# Substitutions in a nanobody against a DUF2384 protein

The target was a DUF2384 domain-containing protein from Pseudomonadota, possibly just one domain of it. The site was a mostly helical surface bordered by loops, mixing hydrophobic and charged side chains.

Target sequence: MTNANAALNSAQSRKTMSGAGLRTFFNIADLWKLNGKECMTLLGVTNESTYYKWKKNPDCCTLARDTLERLSYILGIYKALQILLPREDAADDWIKKANNAPLFNGRSALDRMLSGNVVDLFIVRQYLDAQRGGI

Starting nanobody: EVQLQASGGGLVQPGGSLRLSCAASGISVRDYLMSWYRQAPGKQREVVATIIPSGSTAYQDSVEGRFTISRDMAKNTVYLQMNSLKPEDTAVYFCNAAIIDGSLLEYWGQGTQVTVSS

Structure prediction before any mutation:
């Protein structure tokens, strides 16, 4: 492992991760029945033409680090739900259900995730990791 | 090393059927978001069907009711049953496995050509 290999991989890795992340995200968004506004909020994108360009051609662009971080948390949340809630309809619906845990205070996890802040995605991910009994 | 080997393409008349197979090694198809994509000449690659670890499926509107994605855990293989084929289904079909652990990684199989012509 060398610094030269790390430098060569960062831009290429981000482009590869961008395509993979967007494709996987839109598949999950379909399963969660998210609308376009919700998807834009989760991705941290405000320009509709940029959003629909990503949706139509996930290989178009290299995403910013903030967007890649958001994708990583969102996919991690999805995976944690599939582990915690093996019944297929329960896992796919949990994100929208009201939740009385103190973190959500009667609102859904999706409501928290839709704050527009990346830290709230991280917090939801951390909550689910704690529910799996692991650190 | 992860490998996805897609097969089952061919030439078929409109209204015909084909079954595509994607044999995986190095990963378990149970643990990945498995998808079939297709790419027609001059067009962008598009998702056709997806099956997730829980077993839930999703389909592109144009193929819903005609195509069925399934998997066989014992053979570590994902299938795409394509019925009532139309000329617009002509494309190279690709198998995809997406890692859903936040690493934003995926694996692609080699394409298999499906041609629907009268």
């Amino acid at each position: 492992m060398t610094n030269a290999n790390a430098a060569l991989n960062s831009a290429q890795s981000r482009k590869t991760m961008s395509g993979a992340g967007l494709r996987t995200f839109f598949n999950i968004a379909d399963l969660w029945k998210l609308n376009g506004k919700e998807c834009m909020t989760l991705l941290g994108v405000t320009n509709e033409s940029t959003y629909y360009k990503w949706k139509k051609n996930p290989d178009c662009c290299t995403l910013a680090r903030d967007t890649l971080e958001r994708l990583s948390y969102i996919l991690g949340i999805y995976k944690a739900l599939q582990i915690l809630l093996p019944r297929e309809d329960a896992a796919d619906d949990w994100i929208k259900k009201a939740n009385n845990a103190p973190l959500f205070n009667g609102r859904s996890a999706l409501d928290r995730m839709l704050s527009g802040n990346v830290v709230d995605l991280f917090i939801v991910r951390q909550y689910l990791d704690a529910q799996r009994g692991g650190i | 090393e992860v490998q996805l080997q897609a097969s089952g393409g061919g030439l078929v008349q409109p209204g015909g059927s084909l079954r595509l197979s994607c044999a995986a090694s190095g990963i378990s198809v149970r643990d990945y978001l498995m998808s079939w994509y297709r790419q027609a000449p001059g067009k962008q690659r598009e998702v056709v069907a997806t099956i997730i670890p829980s077993g839930s499926t999703a389909y592109q509107d144009s193929v819903e009711g005609r195509f069925t994605i399934s998997r066989d855990m014992a053979k570590n293989t994902v299938y795409l049953q394509m019925n009532s084929l139309k000329p617009e289904d002509t494309a190279v079909y690709f198998c995809n496995a997406a890692i859903i652990d936040g690493s934003l990684l995926e694996y692609w199989g080699q394409g298999t050509q499906v041609t629907v012509s009268s």

All structures and binding outcomes here were computed, and none came from an assay. Numbering runs sequentially along each chain, without an antibody scheme. Each mutant was built on the running best, initially the starting nanobody, and compared with it.

## p.Glu106Gln

Glu106, in the binder's CDR3, rested on target Ala20 and formed a salt bridge with target Arg23. With p.Glu106Gln, predicted binding declined sharply. No reliable pose emerged. Glutamine keeps the shape but drops the charge, suggesting that the salt bridge mattered.

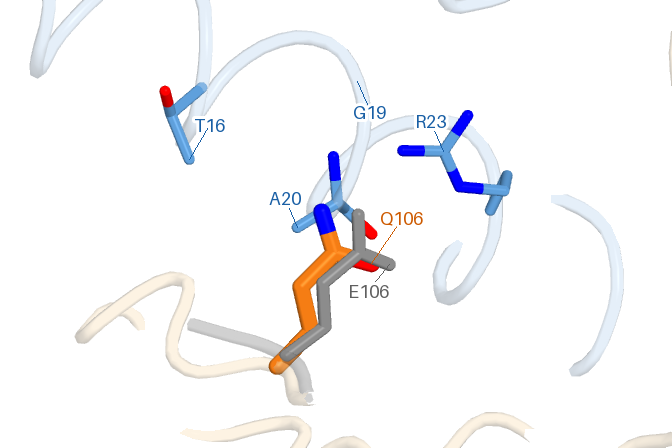
p.Glu106Gln laid onto the earlier pose near Ala20 and Arg23, with the old side chain gray, the new one orange and target residues blue. These views use one predicted model apiece and draw its polar contacts as dashes; the discussion ignores those that don't recur across predictions.

## p.Glu106Met

Methionine replaced the same glutamate beside target Ala20 and Arg23. The modelled grip was far looser than before, and the binder's placement was uncertain. A flexible hydrophobic chain apparently could not stand in for a carboxylate.

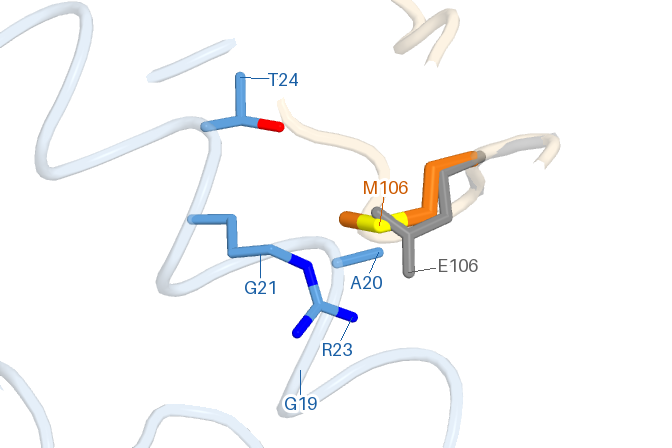
p.Glu106Met laid onto the earlier pose near target Ala20, Arg23 and Thr24.

## p.Asp101Pro

Binder Asp101 only grazed target Lys79 and Arg125. With proline there, the predicted grip loosened greatly, leaving no trustworthy pose. Such faint contacts explain little, though proline may have distorted the CDR3 backbone.

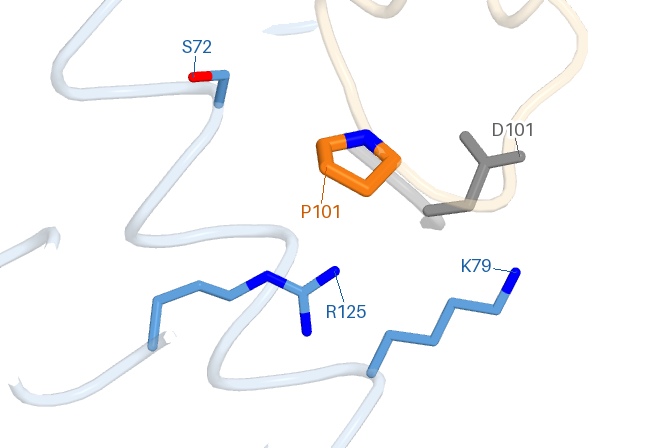
p.Asp101Pro with target Ser72, Lys79 and Arg125.

## p.Leu105Gln

Binder Leu105 just brushed target Ala20. The p.Leu105Gln mutant was expected to bind less avidly than the running best. It could not be placed with confidence. Perhaps a hydrophobic side chain here supported the loop itself.

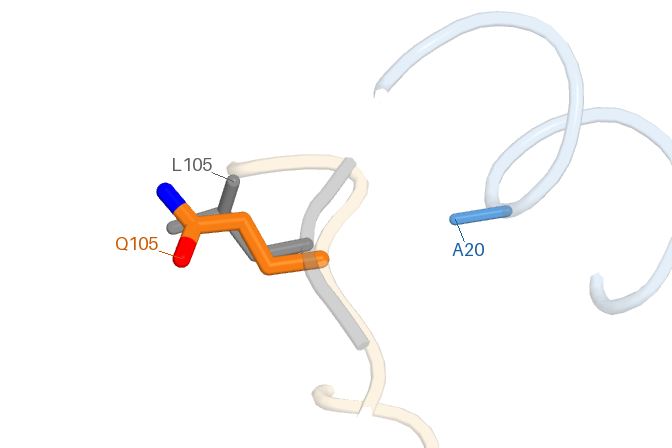
p.Leu105Gln beside target Ala20.

## p.Ile100Glu

Binder Ile100 lay against target Tyr78 and Lys79. Changing it to glutamate brought a steep decline in predicted binding, with no dependable pose. Despite the nearby lysine, burying a carboxylate here was probably costly.

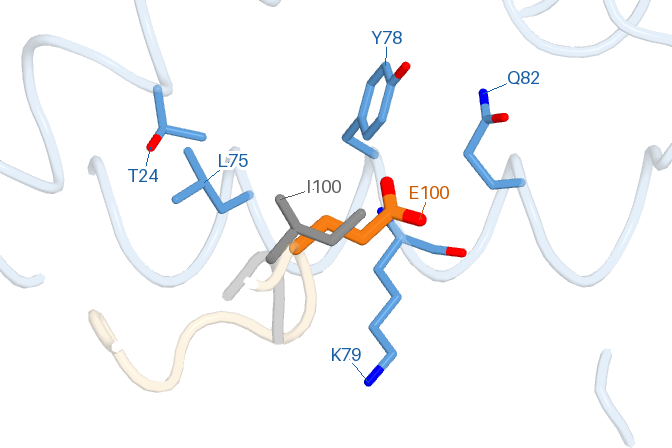
p.Ile100Glu laid onto the earlier pose near target Leu75, Tyr78 and Lys79.

## p.Leu104Ile and p.Leu105Met

Binder Leu104 nestled among target Met17, Gly21, Leu68 and Leu71, while Leu105 skimmed Ala20. The double mutant's computed grip was much looser, and its pose was unresolved. Isoleucine's earlier branch may have fitted that hollow poorly, but neither substitution was tested alone.

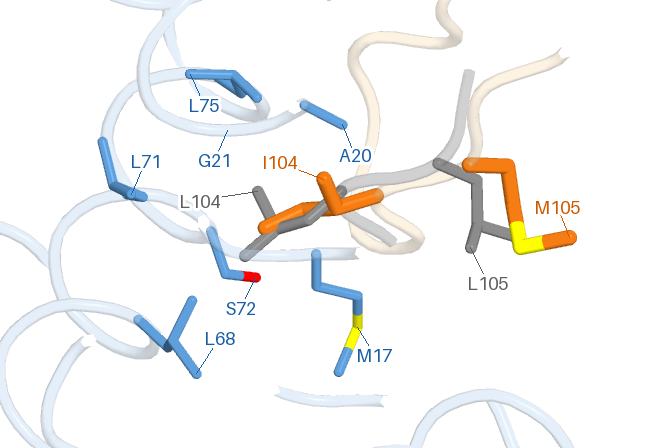
p.Leu104Ile and p.Leu105Met with target Met17, Ala20, Gly21, Leu68 and Leu71.

## p.Leu33Arg

Leu33, in the binder's CDR1, leaned on target Asn27. With arginine, the modelled grip loosened drastically and no convincing pose remained. A long cation may have been crowded there, or repelled by target Arg23.

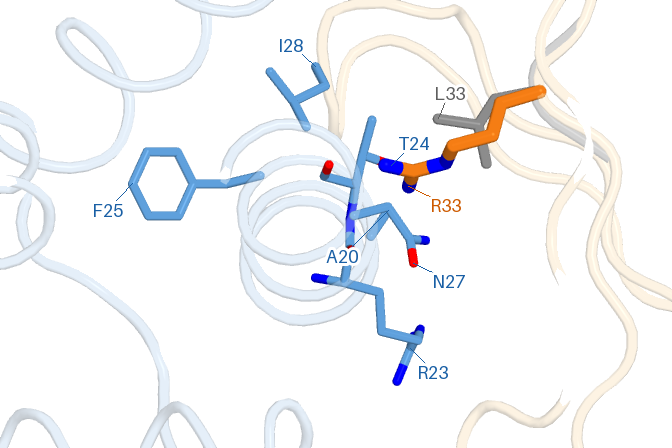
p.Leu33Arg laid onto the earlier pose near target Arg23, Thr24 and Asn27.

## p.Ser56Arg and p.Ile100Thr

Ser56, in the binder's CDR2, hydrogen-bonded to target Glu88 and Asp92, and Ile100 touched target Tyr78 and Lys79. This mutant was predicted to bind far more avidly and became the running best.

Arg56 formed a salt bridge with target Asp92, contacted Leu31 and Glu88, and hydrogen-bonded to the Leu31 backbone, although it approached the target's positive Lys33. Thr100 kept only the Tyr78 contact, and binder Thr50 stopped packing against target Asn27. A cation plausibly suited this acidic patch, but the credit could not be divided between the substitutions.

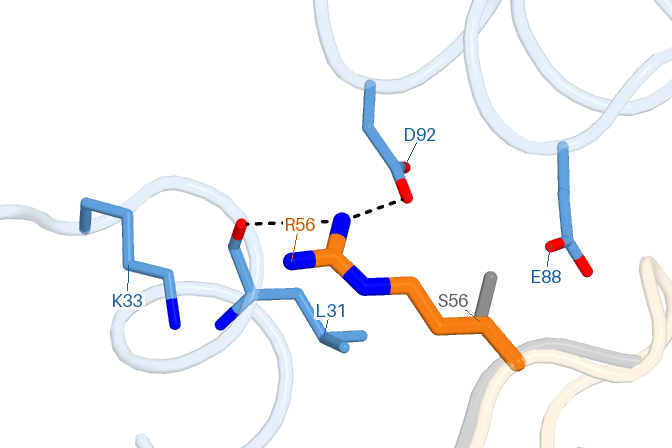
p.Ser56Arg with target Leu31, Lys33, Glu88 and Asp92.

## p.Ile52Ser

Ile52, also in CDR2, sat against target Leu31. Swapping it for serine gave a large improvement in predicted binding, and the substitution was carried forward.

Ser52 made only light contact with target Leu31, Tyr78, Gln82 and Asp92. The gains appeared elsewhere: binder Ser35 and Tyr37 hydrogen-bonded to target Asn27, and binder Pro53 met target Tyr78. Removing bulk probably let the surrounding surface seat better.

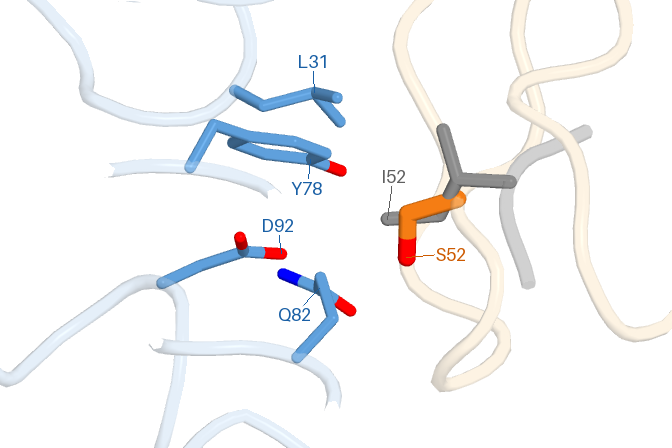
p.Ile52Ser with target Leu31, Tyr78, Gln82 and Asp92.

## p.Ser52Arg and p.Thr100Met

Binder Ser52 lightly touched target Leu31 and its surroundings, and Thr100 rested on target Tyr78. With both replaced, the predicted grip was looser than before.

Arg52 paired with target Asp30, hydrogen-bonded to Asn27 and contacted Leu31, while Met100 reached Thr24, Ile28 and Tyr78. However, the pose shifted, bringing binder Glu106 near the like charge of target Asp59 and undoing the Ser35, Tyr37 and Pro53 contacts just gained. That fitted a need for a small residue at 52, although methionine may have contributed.

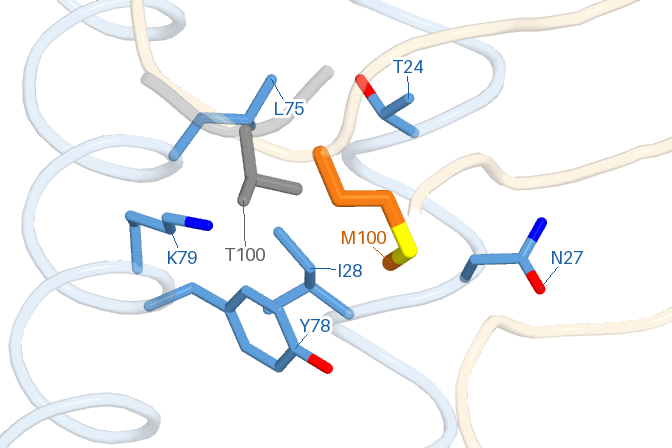
p.Thr100Met with target Thr24, Ile28 and Tyr78.

## p.Arg56Gly and p.Glu106Asp

In the running best, Arg56 lay against target Leu31, Asp89 and Asp92, near Lys33, with salt bridges to Asp89 and Asp93. Binder Glu106 still paired with target Arg23. The double mutant's modelled grip loosened severely, with no reliable pose. Glycine removed the cation and aspartate shortened the acid's reach, so either could have been responsible.

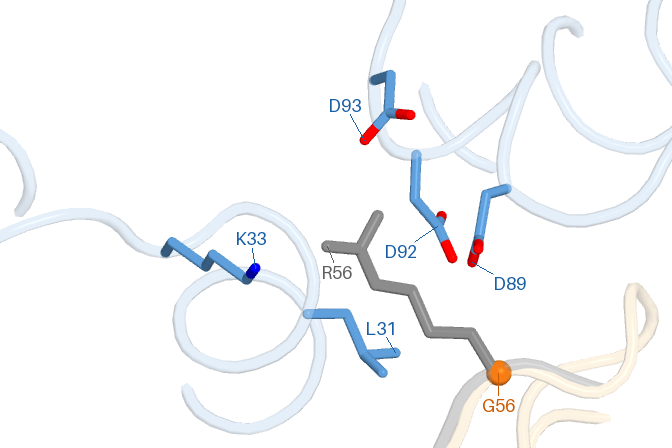
p.Arg56Gly laid onto the earlier pose near target Asp89, Asp92 and Asp93.

## p.Glu106Phe

Here an aromatic ring replaced the glutamate at target Ala20 and Arg23. The mutant was expected to bind far less avidly than the running best, and its placement was uncertain. Rings can stack against arginine, but that apparently could not replace the charge pair.

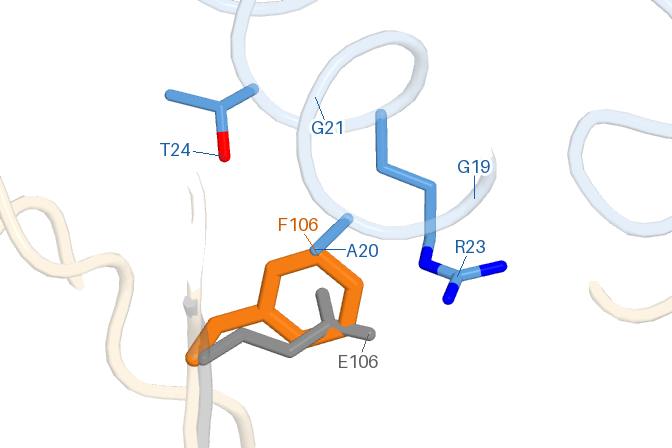
p.Glu106Phe laid onto the earlier pose near target Ala20, Arg23 and Thr24.

## p.Gly102Thr

The backbone of binder Gly102 hydrogen-bonded to target Ser72. With threonine, predicted binding declined. Thr102 touched Ser72 without that bond, while binder Asp101 lost its packing with target Lys79, and Leu104 with target Leu68. The branched side chain probably nudged the loop out of position.

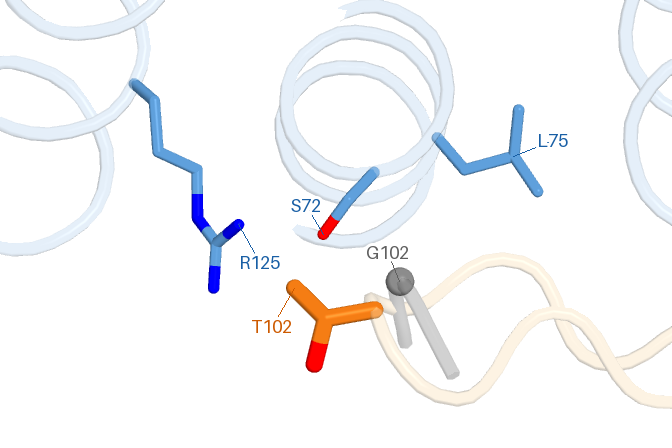
p.Gly102Thr with target Ser72, Leu75 and Arg125.

## p.Ser103Tyr

Binder Ser103 scarcely reached target Met17. The tyrosine mutant's computed grip was about as tight as before, so serine stayed.

Tyr103 contacted target Asn9, binder Thr50 met target Leu31, and Thr100 packed against target Leu75 and hydrogen-bonded to its backbone. Meanwhile, binder Ala98, Thr100 and Gly102 lost their respective links to target Thr24, Tyr78 and Ser72. The gains and losses seemingly cancelled.

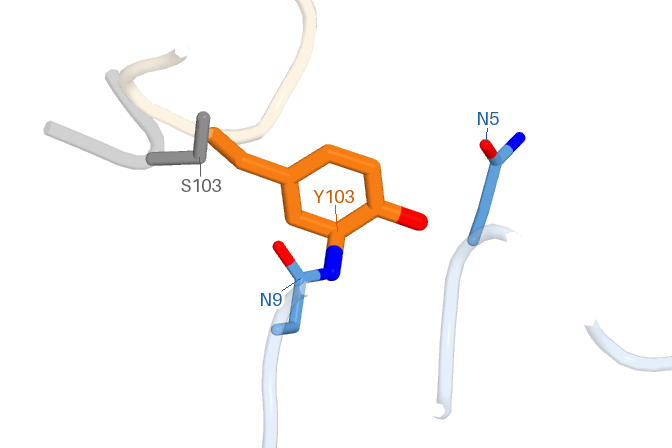
p.Ser103Tyr with target Asn5 and Asn9.

## p.Leu105Ile

Isoleucine replaced the binder leucine that brushed target Ala20. The predicted grip neither tightened nor loosened appreciably, and leucine was retained. Ile105 touched Ala20 just as lightly, though binder Asp101 no longer packed against target Lys79. Beside the glutamine result, this suggested that hydrophobicity mattered more here than exact shape.

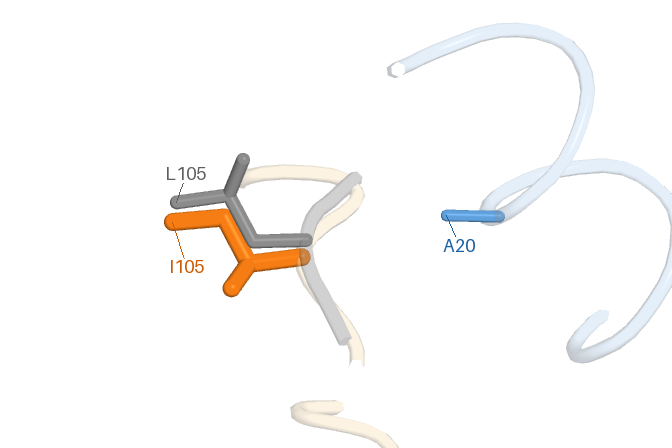
p.Leu105Ile beside target Ala20.

## p.Ala58Tyr and p.Ala98Thr

Binder Ala58 grazed target Asp30 and Leu31, and Ala98 sat against target Thr24. This mutant was predicted to bind much less avidly than the running best. Tyr58 contacted Asp30 and Thr98 still met Thr24, but binder Leu104 lost target Gly21. Extra bulk at either position may have disturbed the fit, though these modest contact changes hardly explained so large a drop.

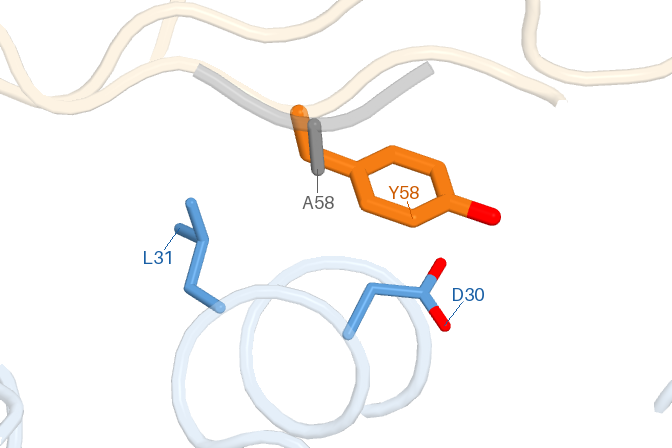
p.Ala58Tyr with target Asp30 and Leu31.

## p.Ser54Thr and p.Leu104Gln

Binder Ser54 hydrogen-bonded to target Gln82 through both backbone and side chain, and Leu104 filled the hollow at target Met17, Gly21, Leu68 and Leu71. Together, the substitutions caused a large decline in modelled binding and left no credible pose. An amide in that hydrophobic hollow was a plausible cause, but threonine could also have upset CDR2.

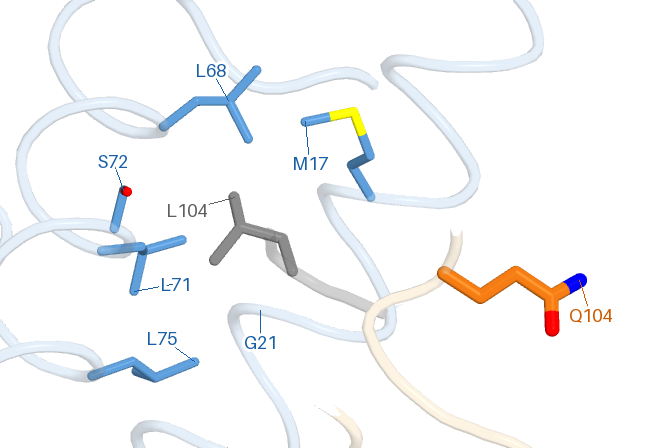
p.Leu104Gln laid onto the earlier pose near target Met17, Gly21, Leu68 and Leu71.

## p.Thr100Tyr

Binder Thr100 rested on target Tyr78. With tyrosine, the predicted grip was tighter than before, and this mutant became the running best.

Tyr100 lay against target Leu75 and Gly76 instead. Binder Thr50 gained target Leu31, Ser54 formed a backbone-to-backbone hydrogen bond with target Asp89, and Arg56 bonded to the Asp92 backbone and cleared target Lys33. Binder Ala98 and Asp101 lost their packing with target Thr24 and Lys79. Glycine leaves room on a helix surface, which the ring probably exploited as the binder resettled.

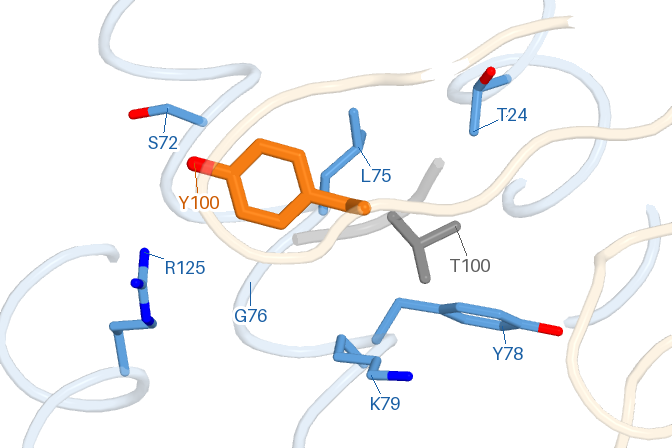
p.Thr100Tyr with target Leu75, Gly76 and Tyr78.

## The overall best design

The best design carried p.Ile52Ser, p.Ser56Arg and p.Ile100Tyr, the last by way of threonine. It had a confidently modelled interface and far better predicted binding than the starting nanobody.

Final nanobody: EVQLQASGGGLVQPGGSLRLSCAASGISVRDYLMSWYRQAPGKQREVVATISPSGRTAYQDSVEGRFTISRDMAKNTVYLQMNSLKPEDTAVYFCNAAIYDGSLLEYWGQGTQVTVSS

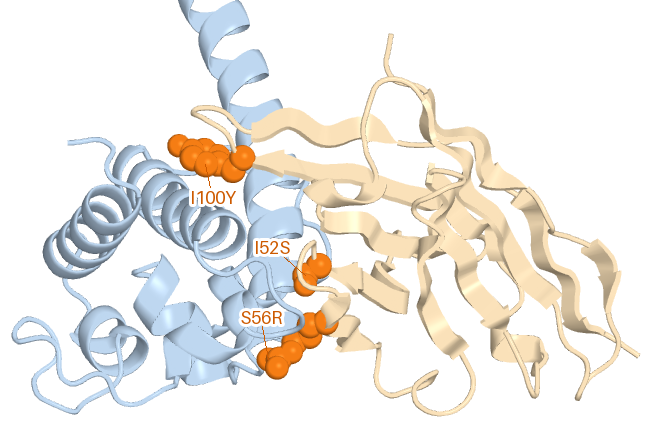
The whole final complex, with the target pale blue, the binder pale orange and side chains differing from the start as orange spheres.

## What this target wants from a binder

The predictions favored complementary charges: binder Glu106 against target Arg23, and Arg56 against the acidic patch of Asp89, Asp92 and Asp93, although arginine was never tested alone. They also favored a small serine at 52, tyrosine at 100 over target Leu75 and Gly76, glycine at 102, and leucine or isoleucine at 105.

In the final model, binder Leu104 covered target Met17, Ala20, Thr24 and Leu75. Binder Ser35 and Tyr37 hydrogen-bonded to target Asn27, while Pro53 and Ser54 engaged the surface around target Gln82.

The predictions argued against neutral residues at 106, glutamate at 100, proline at 101, threonine at 102, glutamine at 105 and arginine at 33. On the weaker evidence of paired substitutions, they also favored keeping Ser54 and Leu104 and avoiding added bulk at 58 and 98.